User: The target is an oxidoreductase from Alphaproteobacteria, probably involved in sulfite reduction: MGFQATLRADTSAAAPAPAQTDKGTRPMTIIVRDDGFHADDRTDFLDLASDTDPATLDPATTQPIRIAFPSSADGRGFSLARLLRLRGYTGRLRAQGHVLADQYAMARRCGFDEVEIDDTLAARQPEDQWLFRADWKAQNYQSLLRGA

The starting antibody Fv, numbered sequentially along each chain: VH: EVQLQESGPSLVKPSQTLSLTCSVTGDSITSTNWSWIRKFPGNKLEYMGYIDYDGSTGYHPSLKSRISITRDTSKNQYYLQLNSVTTEDTATYYCARHLLKYWGQGTSVTVSS VL: DIVLTQSPATLSVTPGDSVSLSCRASQSVYFMLHWYQQKSHESPRLLIKYATERLSGIPSRFSGSGSGTDFTLSINSVETEDFGMYFCQQSFTTTRTFGGGTKLEIK

Folding the sequences together gives this model.
Amino acid sequence: MGFQATLRADTSAAAPAPAQTDKGTRPMTIIVRDDGFHADDRTDFLDLASDTDPATLDPATTQPIRIAFPSSADGRGFSLARLLRLRGYTGRLRAQGHVLADQYAMARRCGFDEVEIDDTLAARQPEDQWLFRADWKAQNYQSLLRGA
Amino acid sequence: EVQLQESGPSLVKPSQTLSLTCSVTGDSITSTNWSWIRKFPGNKLEYMGYIDYDGSTGYHPSLKSRISITRDTSKNQYYLQLNSVTTEDTATYYCARHLLKYWGQGTSVTVSS
Amino acid sequence: DIVLTQSPATLSVTPGDSVSLSCRASQSVYFMLHWYQQKSHESPRLLIKYATERLSGIPSRFSGSGSGTDFTLSINSVETEDFGMYFCQQSFTTTRTFGGGTKLEIK
């Protein structure tokens, strides 16, 4: 077995069972927050592609929003999140896909509450790499400027 | 300590294929995103493309018809192939790790008859 | 195909001068803009990421500012070791592009 992760139960819902069956069919989804890895709560998200036209954003929606990251080289999802928050969106915002541990602090500073990855990435970037970057508020120049 | 080193031919003839290797130590090529960048005479930089941790790739549109980036995870290496080169492909070629903090030393390639 | 235009192309200064290098993007890249230094016969060195975040080990005389389309790299009191090429680079789109560079040279 090449991958083992300790998952925290989601405090907002009963913890989903980890992938416990024969699972050659799909990787397990892992949610990353400031305190580490969590099981996916299977929320119904409004899904946005990274190339979503910013003019079509609806910051008044009450739906949770999930923004896809099709490549770790694609920065557009970070800007969509920032725009949503600047335009008043207060809902739950998730980054999903190719988001590396060294991008976690940036994702938080842009307004994402959490990052969704698969267990293949989690095996290559274990929980401690993400926790190392969870101190995103201390290094957020934009937050300091606005708080003044 | 992460180190990257480019290797390959220094001279390639027009219409041929340029093939370069990036050897990585101190990190796994399956842990992050890896890039190829080139610097032309006159100090202009061009981002050529990347290979992501899962093997997926992305390429600069101007190169898309003739570029390929691949890897061999068992050797911890990734590769650049540039087909149908012209003298305008003469450049120093760099490999680099995500956010382009770690770079190789660069390898000079001349395309000439 | 986001074009980054750096100006000036060459900046001739005396050590101790304070300078500003400009990078202008053809469309908004928000804060996804980075600054590199490249000295002769060396690989590029990342100085500032995400417009304003100085990397560990980079002297405090370097600072970045701006957002959207207009960005500035400032060097307060240039030292002899600072001479070389400076490039901006955007990571907003996967077709990451570099600016044309500014050469900082001794007057």
């Amino acid at each position: 077995m090449g991958f083992q992760a300790t998952l925290r139960a989601d405090t907002s819902a009963a913890a989903p069972a980890p992938a416990q069956t024969d699972k050659g069919t799909r990787p397990m989804t892992i949610i990353v927050r400031d305190d580490g890895f969590h099981a996916d709560d299977r929320t119904d998200f409004l899904d946005l592609a990274s190339d979503t036209d910013p003019a079509t954003l609806d910051p008044a929606t009450t739906q949770p929003i999930r923004i896809a990251f099709p490549s770790s080289a694609d920065g557009r999802g970070f800007s969509l999140a920032r725009l949503l928050r600047l335009r008043g969106y207060t809902g739950r915002l998730r980054a999903q896909g190719h988001v590396l541990a060294d991008q976690y602090a940036m994702a938080r500073r842009c307004g994402f509450d959490e990052v969704e990855i698969d267990d293949t990435l989690a095996a290559r970037q274990p929980e401690d790499q993400w926790l190392f970057r969870a101190d995103w508020k201390a290094q957020n120049y934009q937050s300091l400027l606005r708080g003044a | 300590e992460v180190q990257l080193q480019e290797s390959g031919p220094s001279l390639v003839k027009p219409s041929q294929t340029l093939s370069l290797t990036c050897s990585v130590t101190g990190d796994s090529i399956t842990s992050t995103n890896w890039s190829w960048i080139r610097k032309f005479p006159g100090n202009k930089l061009e981002y050529m493309g990347y290979i992501d941790y899962d093997g997926s790739t992305g390429y600069h549109p101007s190169l898309k018809s003739r570029i390929s980036i691949t890897r061999d995870t068992s050797k911890n290496q990734y590769y650049l192939q540039l087909n149908s080169v012209t003298t305008e492909d003469t450049a120093t070629y760099y490999c680099a790790r995500h956010l382009l903090k770690y770079w190789g030393q660069g390898t000079s390639v001349t395309v000439s008859s | 195909d986001i074009v980054l235009t750096q100006s000036p192309a060459t900046l001739s200064v005396t050590p101790g001068d304070s300078v500003s290098l400009s990078c202008r993007a053809s469309q908004s890249v928000y804060f996804m803009l980075h600054w590199y230094q490249q000295k002769s016969h060396e690989s590029p060195r990342l100085l500032i990421k995400y417009a304003t975040e100085r990397l560990s080990g980079i002297p405090s005389r370097f600072s970045g500012s701006g957002s959207g389309t207009d960005f500035t790299l400032s060097i307060n009191s240039v030292e002899t070791e600072d001479f070389g090429m400076y490039f901006c680079q955007q990571s907003f789109t996967t077709t990451r592009t570099f600016g044309g560079g500014t050469k900082l040279e001794i007057k």

All structures and binding changes here are computed predictions, not measurements.

Rate heavy Asp54Asn with light Phe31Met and Tyr50Gln as positive, negative or null for predicted affinity.

Reply: Strongly negative, most likely. Originally, heavy Asp54 hydrogen-bonds to target His98, while light Phe31 and Tyr50 cover Met106 on a target helix. The variant has no reliable pose, so its contacts are unknown, but losing both rings plausibly uncovers that hydrophobic patch.

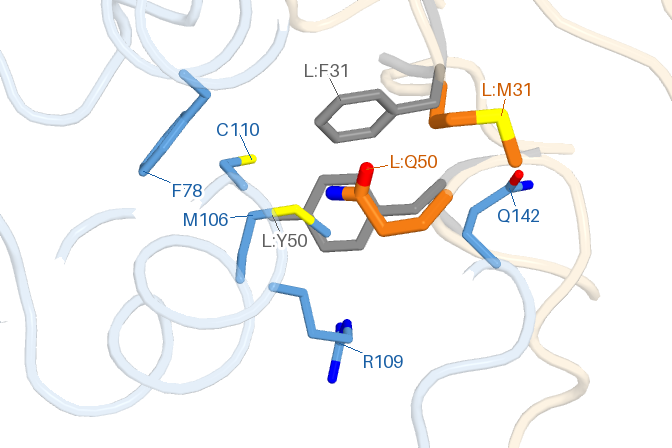
Light Tyr50Gln and Phe31Met overlaid on the earlier pose near target Met106 and Cys110, with old side chains gray, new ones orange and target residues blue. Only one of the repeated predictions is pictured each time, with dashes for its possible hydrogen bonds; only those that persist from model to model count as bonds in the text.

User: Is heavy Asp54Lys with light Phe31Tyr and Tyr50His predicted to strengthen or weaken binding?

Reply: It is predicted to weaken it greatly, leaving no dependable pose. Keeping rings at both light positions is not enough here. Their altered polarity may suit target Met106 poorly, or lysine may fail to replace aspartate as the partner of target His98.

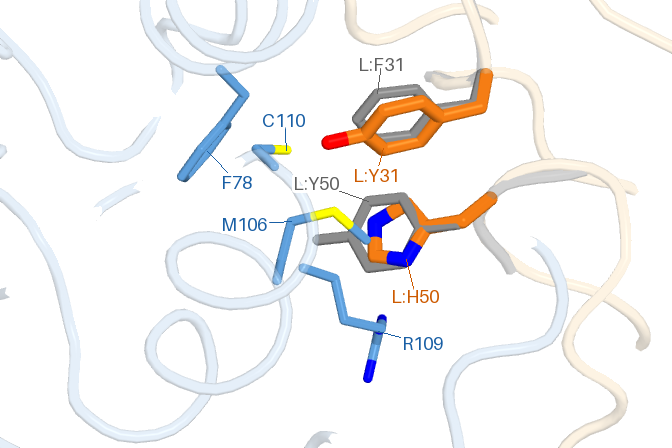
Light Phe31Tyr and Tyr50His overlaid on the earlier pose near target Phe78, Met106 and Cys110.

User: How do heavy Thr30Gly and light Phe92Leu and Arg96Leu alter recognition of the target?

Reply: Predicted recognition improves, and this becomes the working design. Heavy Gly30 hydrogen-bonds to target Arg124 through its backbone. Light Leu92 keeps the backbone bonds to target Gly75 and Arg76 but loses contact with Ser79. Light Leu96 only grazes target Ala73, where arginine packed. Removing a charge beside that nonpolar residue may help, though no mutation is isolated.

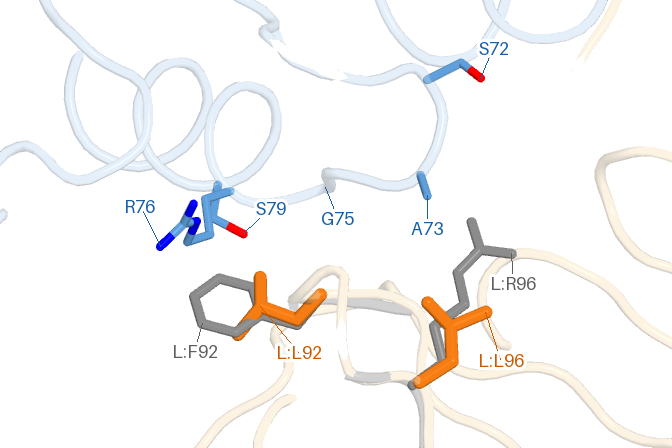
Light Phe92Leu and Arg96Leu beside target Ala73, Gly75, Arg76 and Ser79.

User: What is the predicted binding consequence of light Leu92Tyr?

Reply: None. Tyrosine makes the same backbone bonds to target Gly75 and Arg76, which need no particular side chain. Heavy Gly30 loses its bond to target Arg124, and light Thr93 its packing on target Arg76, without evident cost. Leucine stays.

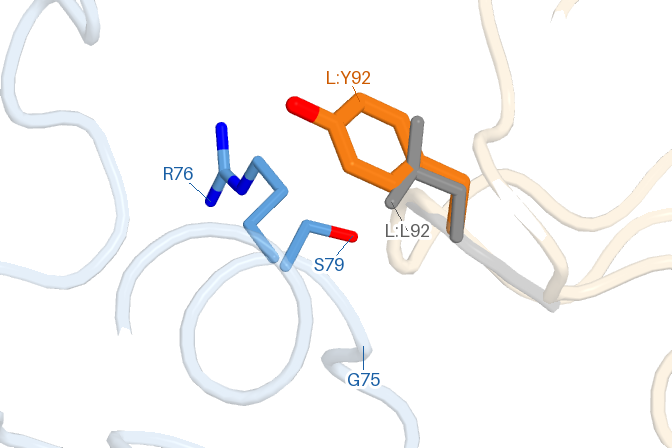
Light Leu92Tyr beside target Gly75, Arg76 and Ser79.

User: Are light Tyr30Arg, Met32Phe and Thr94Asn expected to increase affinity?

Reply: No; a large decrease is expected. In the working design, light Tyr30 rests on target Ser79 and Leu83, light Met32 on target Gly75 and Phe78, and light Thr94 on target Ala73 and Asp74. No credible pose emerges. Added charge or bulk may disrupt this close packing.

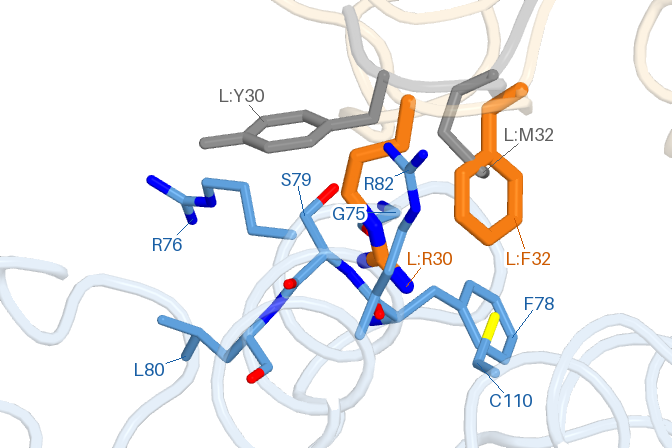
Light Tyr30Arg and Met32Phe overlaid on the earlier pose near target Phe78, Ser79 and Arg82.

User: How would you rate heavy Tyr50Arg for affinity?

Reply: Sharply negative, most likely. The tyrosine hydrogen-bonds to Ser71 and lies against Ala73 in a target loop. This mutation alone leaves the pose uncertain, suggesting that a flexible, charged side chain cannot replace the ring and its hydroxyl.

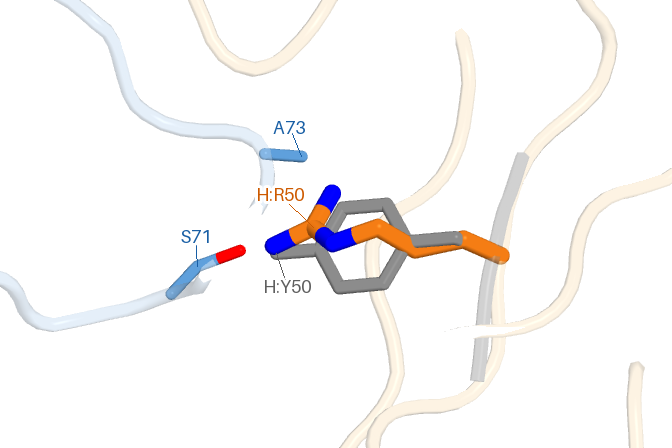
Heavy Tyr50Arg overlaid on the earlier pose near target Ser71 and Ala73.

User: Should heavy Leu99His with light Tyr50Asn and Glu53Tyr strengthen or weaken binding?

Reply: They are predicted to weaken it severely. Beforehand, heavy Leu99 contacts target Asp102, light Tyr50 covers target Met106, and light Glu53 forms a salt bridge with target Arg109. Tyrosine cannot supply that negative charge, but without a trustworthy pose the cause remains open.

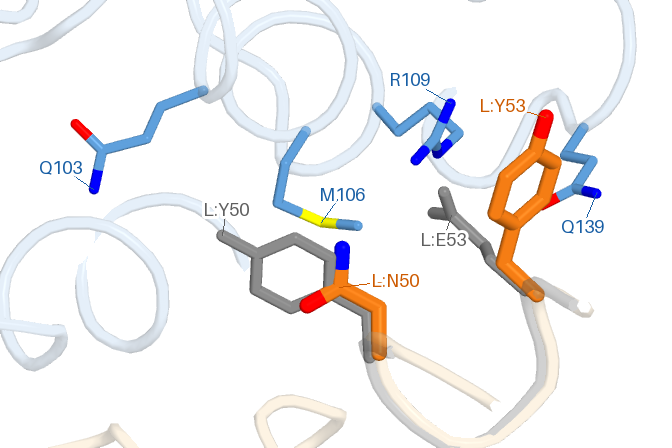
Light Glu53Tyr and Tyr50Asn overlaid on the earlier pose near target Met106 and Arg109.

User: What happens to recognition with heavy Tyr50Ile and light Tyr50Phe and Leu92Ile?

Reply: Predicted recognition worsens greatly, with no reliable pose. Both tyrosines lose their hydroxyls, including the heavy one's means of bonding to target Ser71. Isoleucine also branches close to the light backbone that binds target Gly75 and Arg76. Any of these could matter.

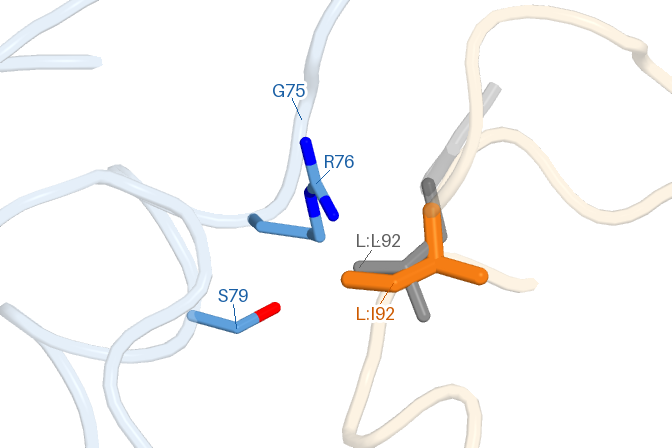
Light Leu92Ile beside target Gly75, Arg76 and Ser79.

User: Give a verdict on the predicted effect of light Leu96Tyr.

Reply: Improvement. Where leucine hardly reaches target Ala73, tyrosine packs against it and hydrogen-bonds to its backbone, so an uncharged ring with a polar tip appears to suit this loop. Heavy His98 also gains a bond to target Gln103, although heavy Arg71 approaches the similarly charged target Arg124. This is the new working design.

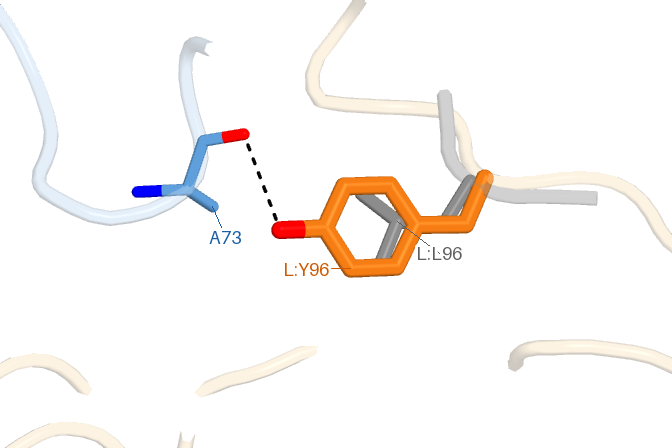
Light Leu96Tyr beside target Ala73.

User: Is higher affinity expected from heavy Gly30Lys with light Glu53Asp and Tyr96Ser?

Reply: No; a decrease is expected, and the pose shifts. Light Asp53 preserves the salt bridge to target Arg109, but light Ser96 loses hold of target Ala73. Heavy Lys30 trades a backbone bond to target Arg124 for a nearby positive charge. Both lost packing and repulsion are plausible causes.

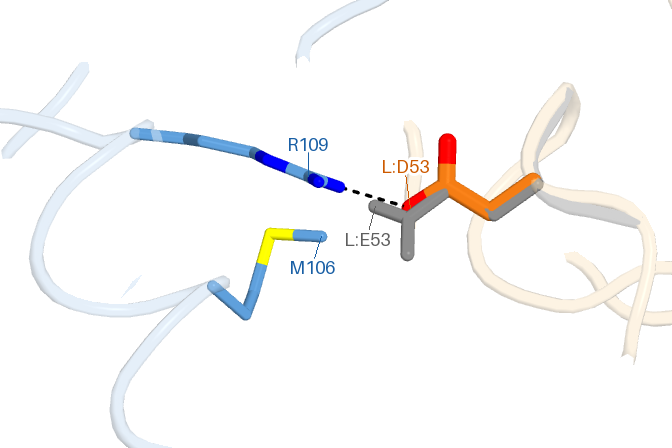
Light Glu53Asp near target Met106 and Arg109, with the old binder overlaid on the new pose.

User: Are heavy Thr32Asn and Asn33Leu with light Leu92Tyr positive, negative or null for affinity?

Reply: Positive, most likely, and the working design takes all three. Heavy Leu33 exchanges a hydrogen bond to target Ser72 for packing on Ser72 and Ala73. Light Tyr92 now reaches target Ser79, while heavy residue 32 stays peripheral. Better packing may outweigh the loss of heavy Gly30's bond to target Arg124 and heavy Arg97's salt bridge to target Asp102. Light Leu92Tyr was neutral alone earlier, so the heavy mutations or the combination may be responsible.

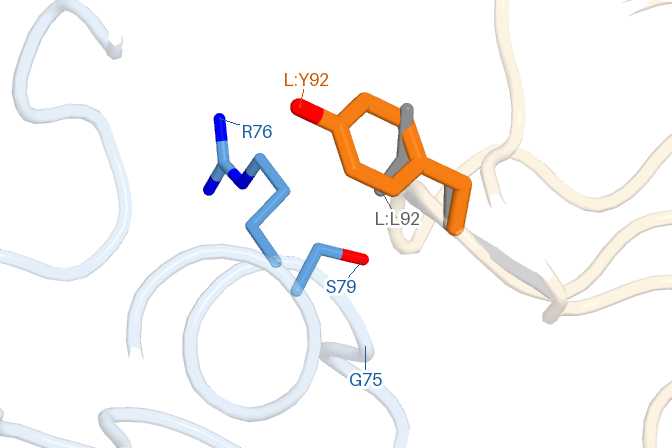
Light Leu92Tyr beside target Gly75, Arg76 and Ser79.

User: Is light Tyr50Arg predicted to strengthen or weaken binding?

Reply: It is predicted to weaken it drastically, and no convincing pose remains. Arginine removes the ring from target Met106 and may also be repelled by target Arg109. Every replacement so far appears in a much poorer variant, pointing to a preference for tyrosine, though only this one is isolated.

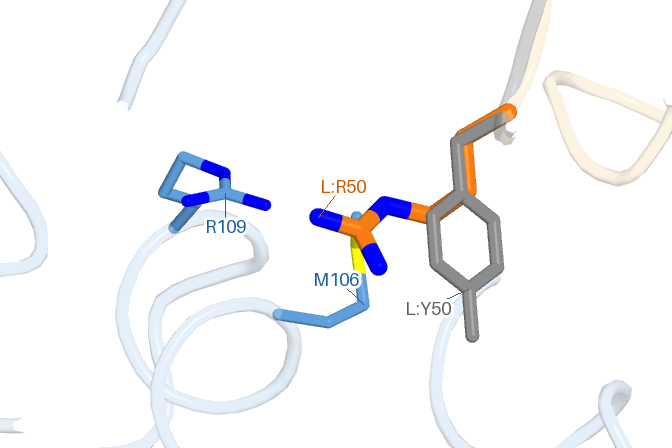
Light Tyr50Arg overlaid on the earlier pose near target Met106 and Arg109.

User: How do heavy Asp52Leu and light Tyr50Val and Glu53Asp affect recognition?

Reply: Predicted recognition worsens markedly, in a shifted pose. Light Val50 still touches target Met106, and light Asp53 still pairs with target Arg109. Heavy Leu52, however, cannot make aspartate's bonds to the side chain and backbone of target Ser72. Heavy Tyr50 and Asp54 also lose their bonds to target Ser71 and His98. New contacts from heavy Tyr53 and Arg97 apparently do not compensate.

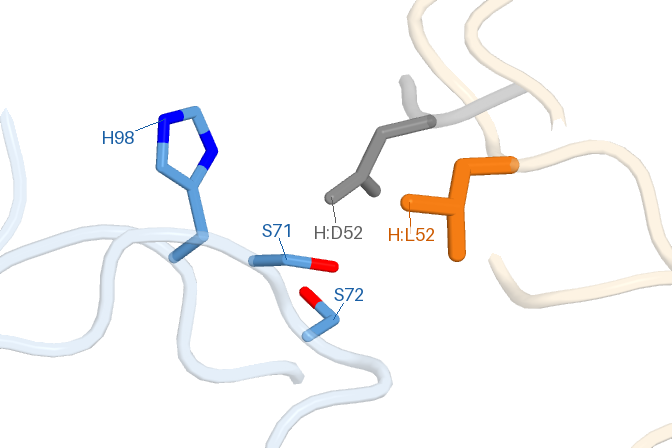
Heavy Asp52Leu beside target Ser71, Ser72 and His98.

User: What verdict describes the predicted effect of heavy Gly30Trp and Arg97Ala with light Thr93Glu?

Reply: None. Heavy Trp30 adds packing on target Arg124, while heavy Arg97 and light Thr93 had only marginal contacts to lose. Heavy His98 swaps its bond to target Ser72 for one to Asp102. These positions seem tolerant, or the effects cancel. The working design stays.

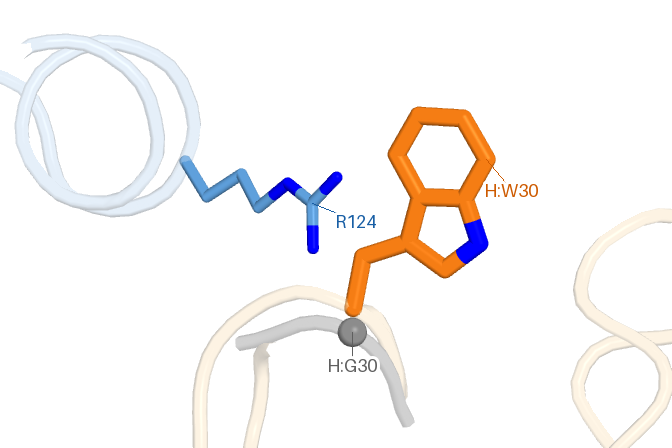
Heavy Gly30Trp beside target Arg124.

User: Are heavy Asp52Leu and Tyr53Asn with light Ser91Asn expected to raise affinity?

Reply: No; a steep decrease is expected. The bonds to target Ser72 from heavy residue 52 vanish again, as does heavy Tyr50's bond to target Ser71. Heavy Asn53 touches only target Leu100, whereas tyrosine also covered His98 and Leu121. Light Asn91 loses the backbone bond to target Gly75. The repeated losses implicate heavy Asp52Leu without isolating it.

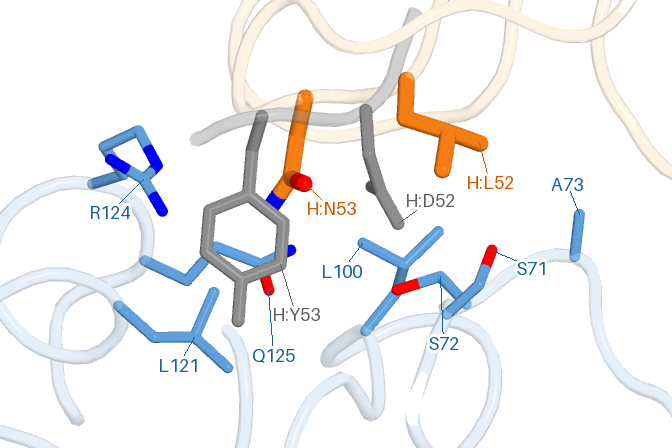
Heavy Tyr53Asn and Asp52Leu near target Ser71, Ser72, Leu100 and Leu121.

User: Which design is best overall, and what does this target want?

Reply: The best carries heavy Thr30Gly, Thr32Asn and Asn33Leu with light Phe92Tyr and Arg96Tyr, and is predicted to bind far better than the start: VH: EVQLQESGPSLVKPSQTLSLTCSVTGDSIGSNLWSWIRKFPGNKLEYMGYIDYDGSTGYHPSLKSRISITRDTSKNQYYLQLNSVTTEDTATYYCARHLLKYWGQGTSVTVSS VL: DIVLTQSPATLSVTPGDSVSLSCRASQSVYFMLHWYQQKSHESPRLLIKYATERLSGIPSRFSGSGSGTDFTLSINSVETEDFGMYFCQQSYTTTYTFGGGTKLEIK

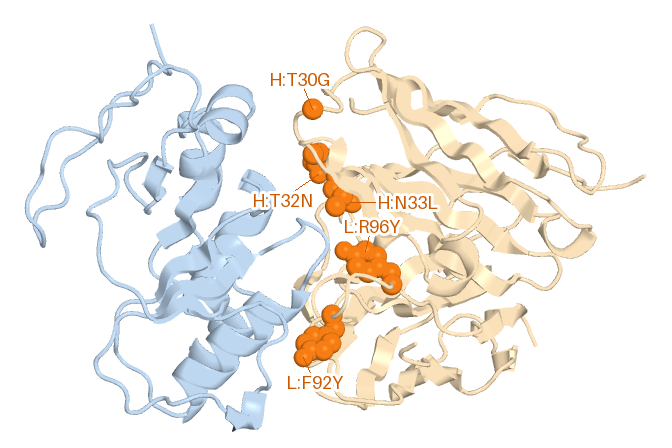
The final complex, with the target pale blue, the binder pale orange and side chains that differ from the start as orange spheres.

The predictions favor a close grip on the target loop around Ser71 to Ala73: hydrogen-bonding tyrosines at heavy 50 and light 96, aspartate at heavy 52, and nonpolar packing from heavy Leu33. Light 91 and 92 add backbone bonds to target Gly75 and Arg76.

On the target's helices, they favor keeping light Tyr30, Phe31, Met32 and Tyr50 over Phe78, Leu83 and Met106, with an acid at light 53 facing Arg109. Heavy Tyr53 and Asp54 hold the region around target His98. Several of these preferences rest on combined mutations.

They disfavor arginine in place of either Tyr50 and, less certainly, leucine at heavy 52, serine at light 96 and lysine beside target Arg124.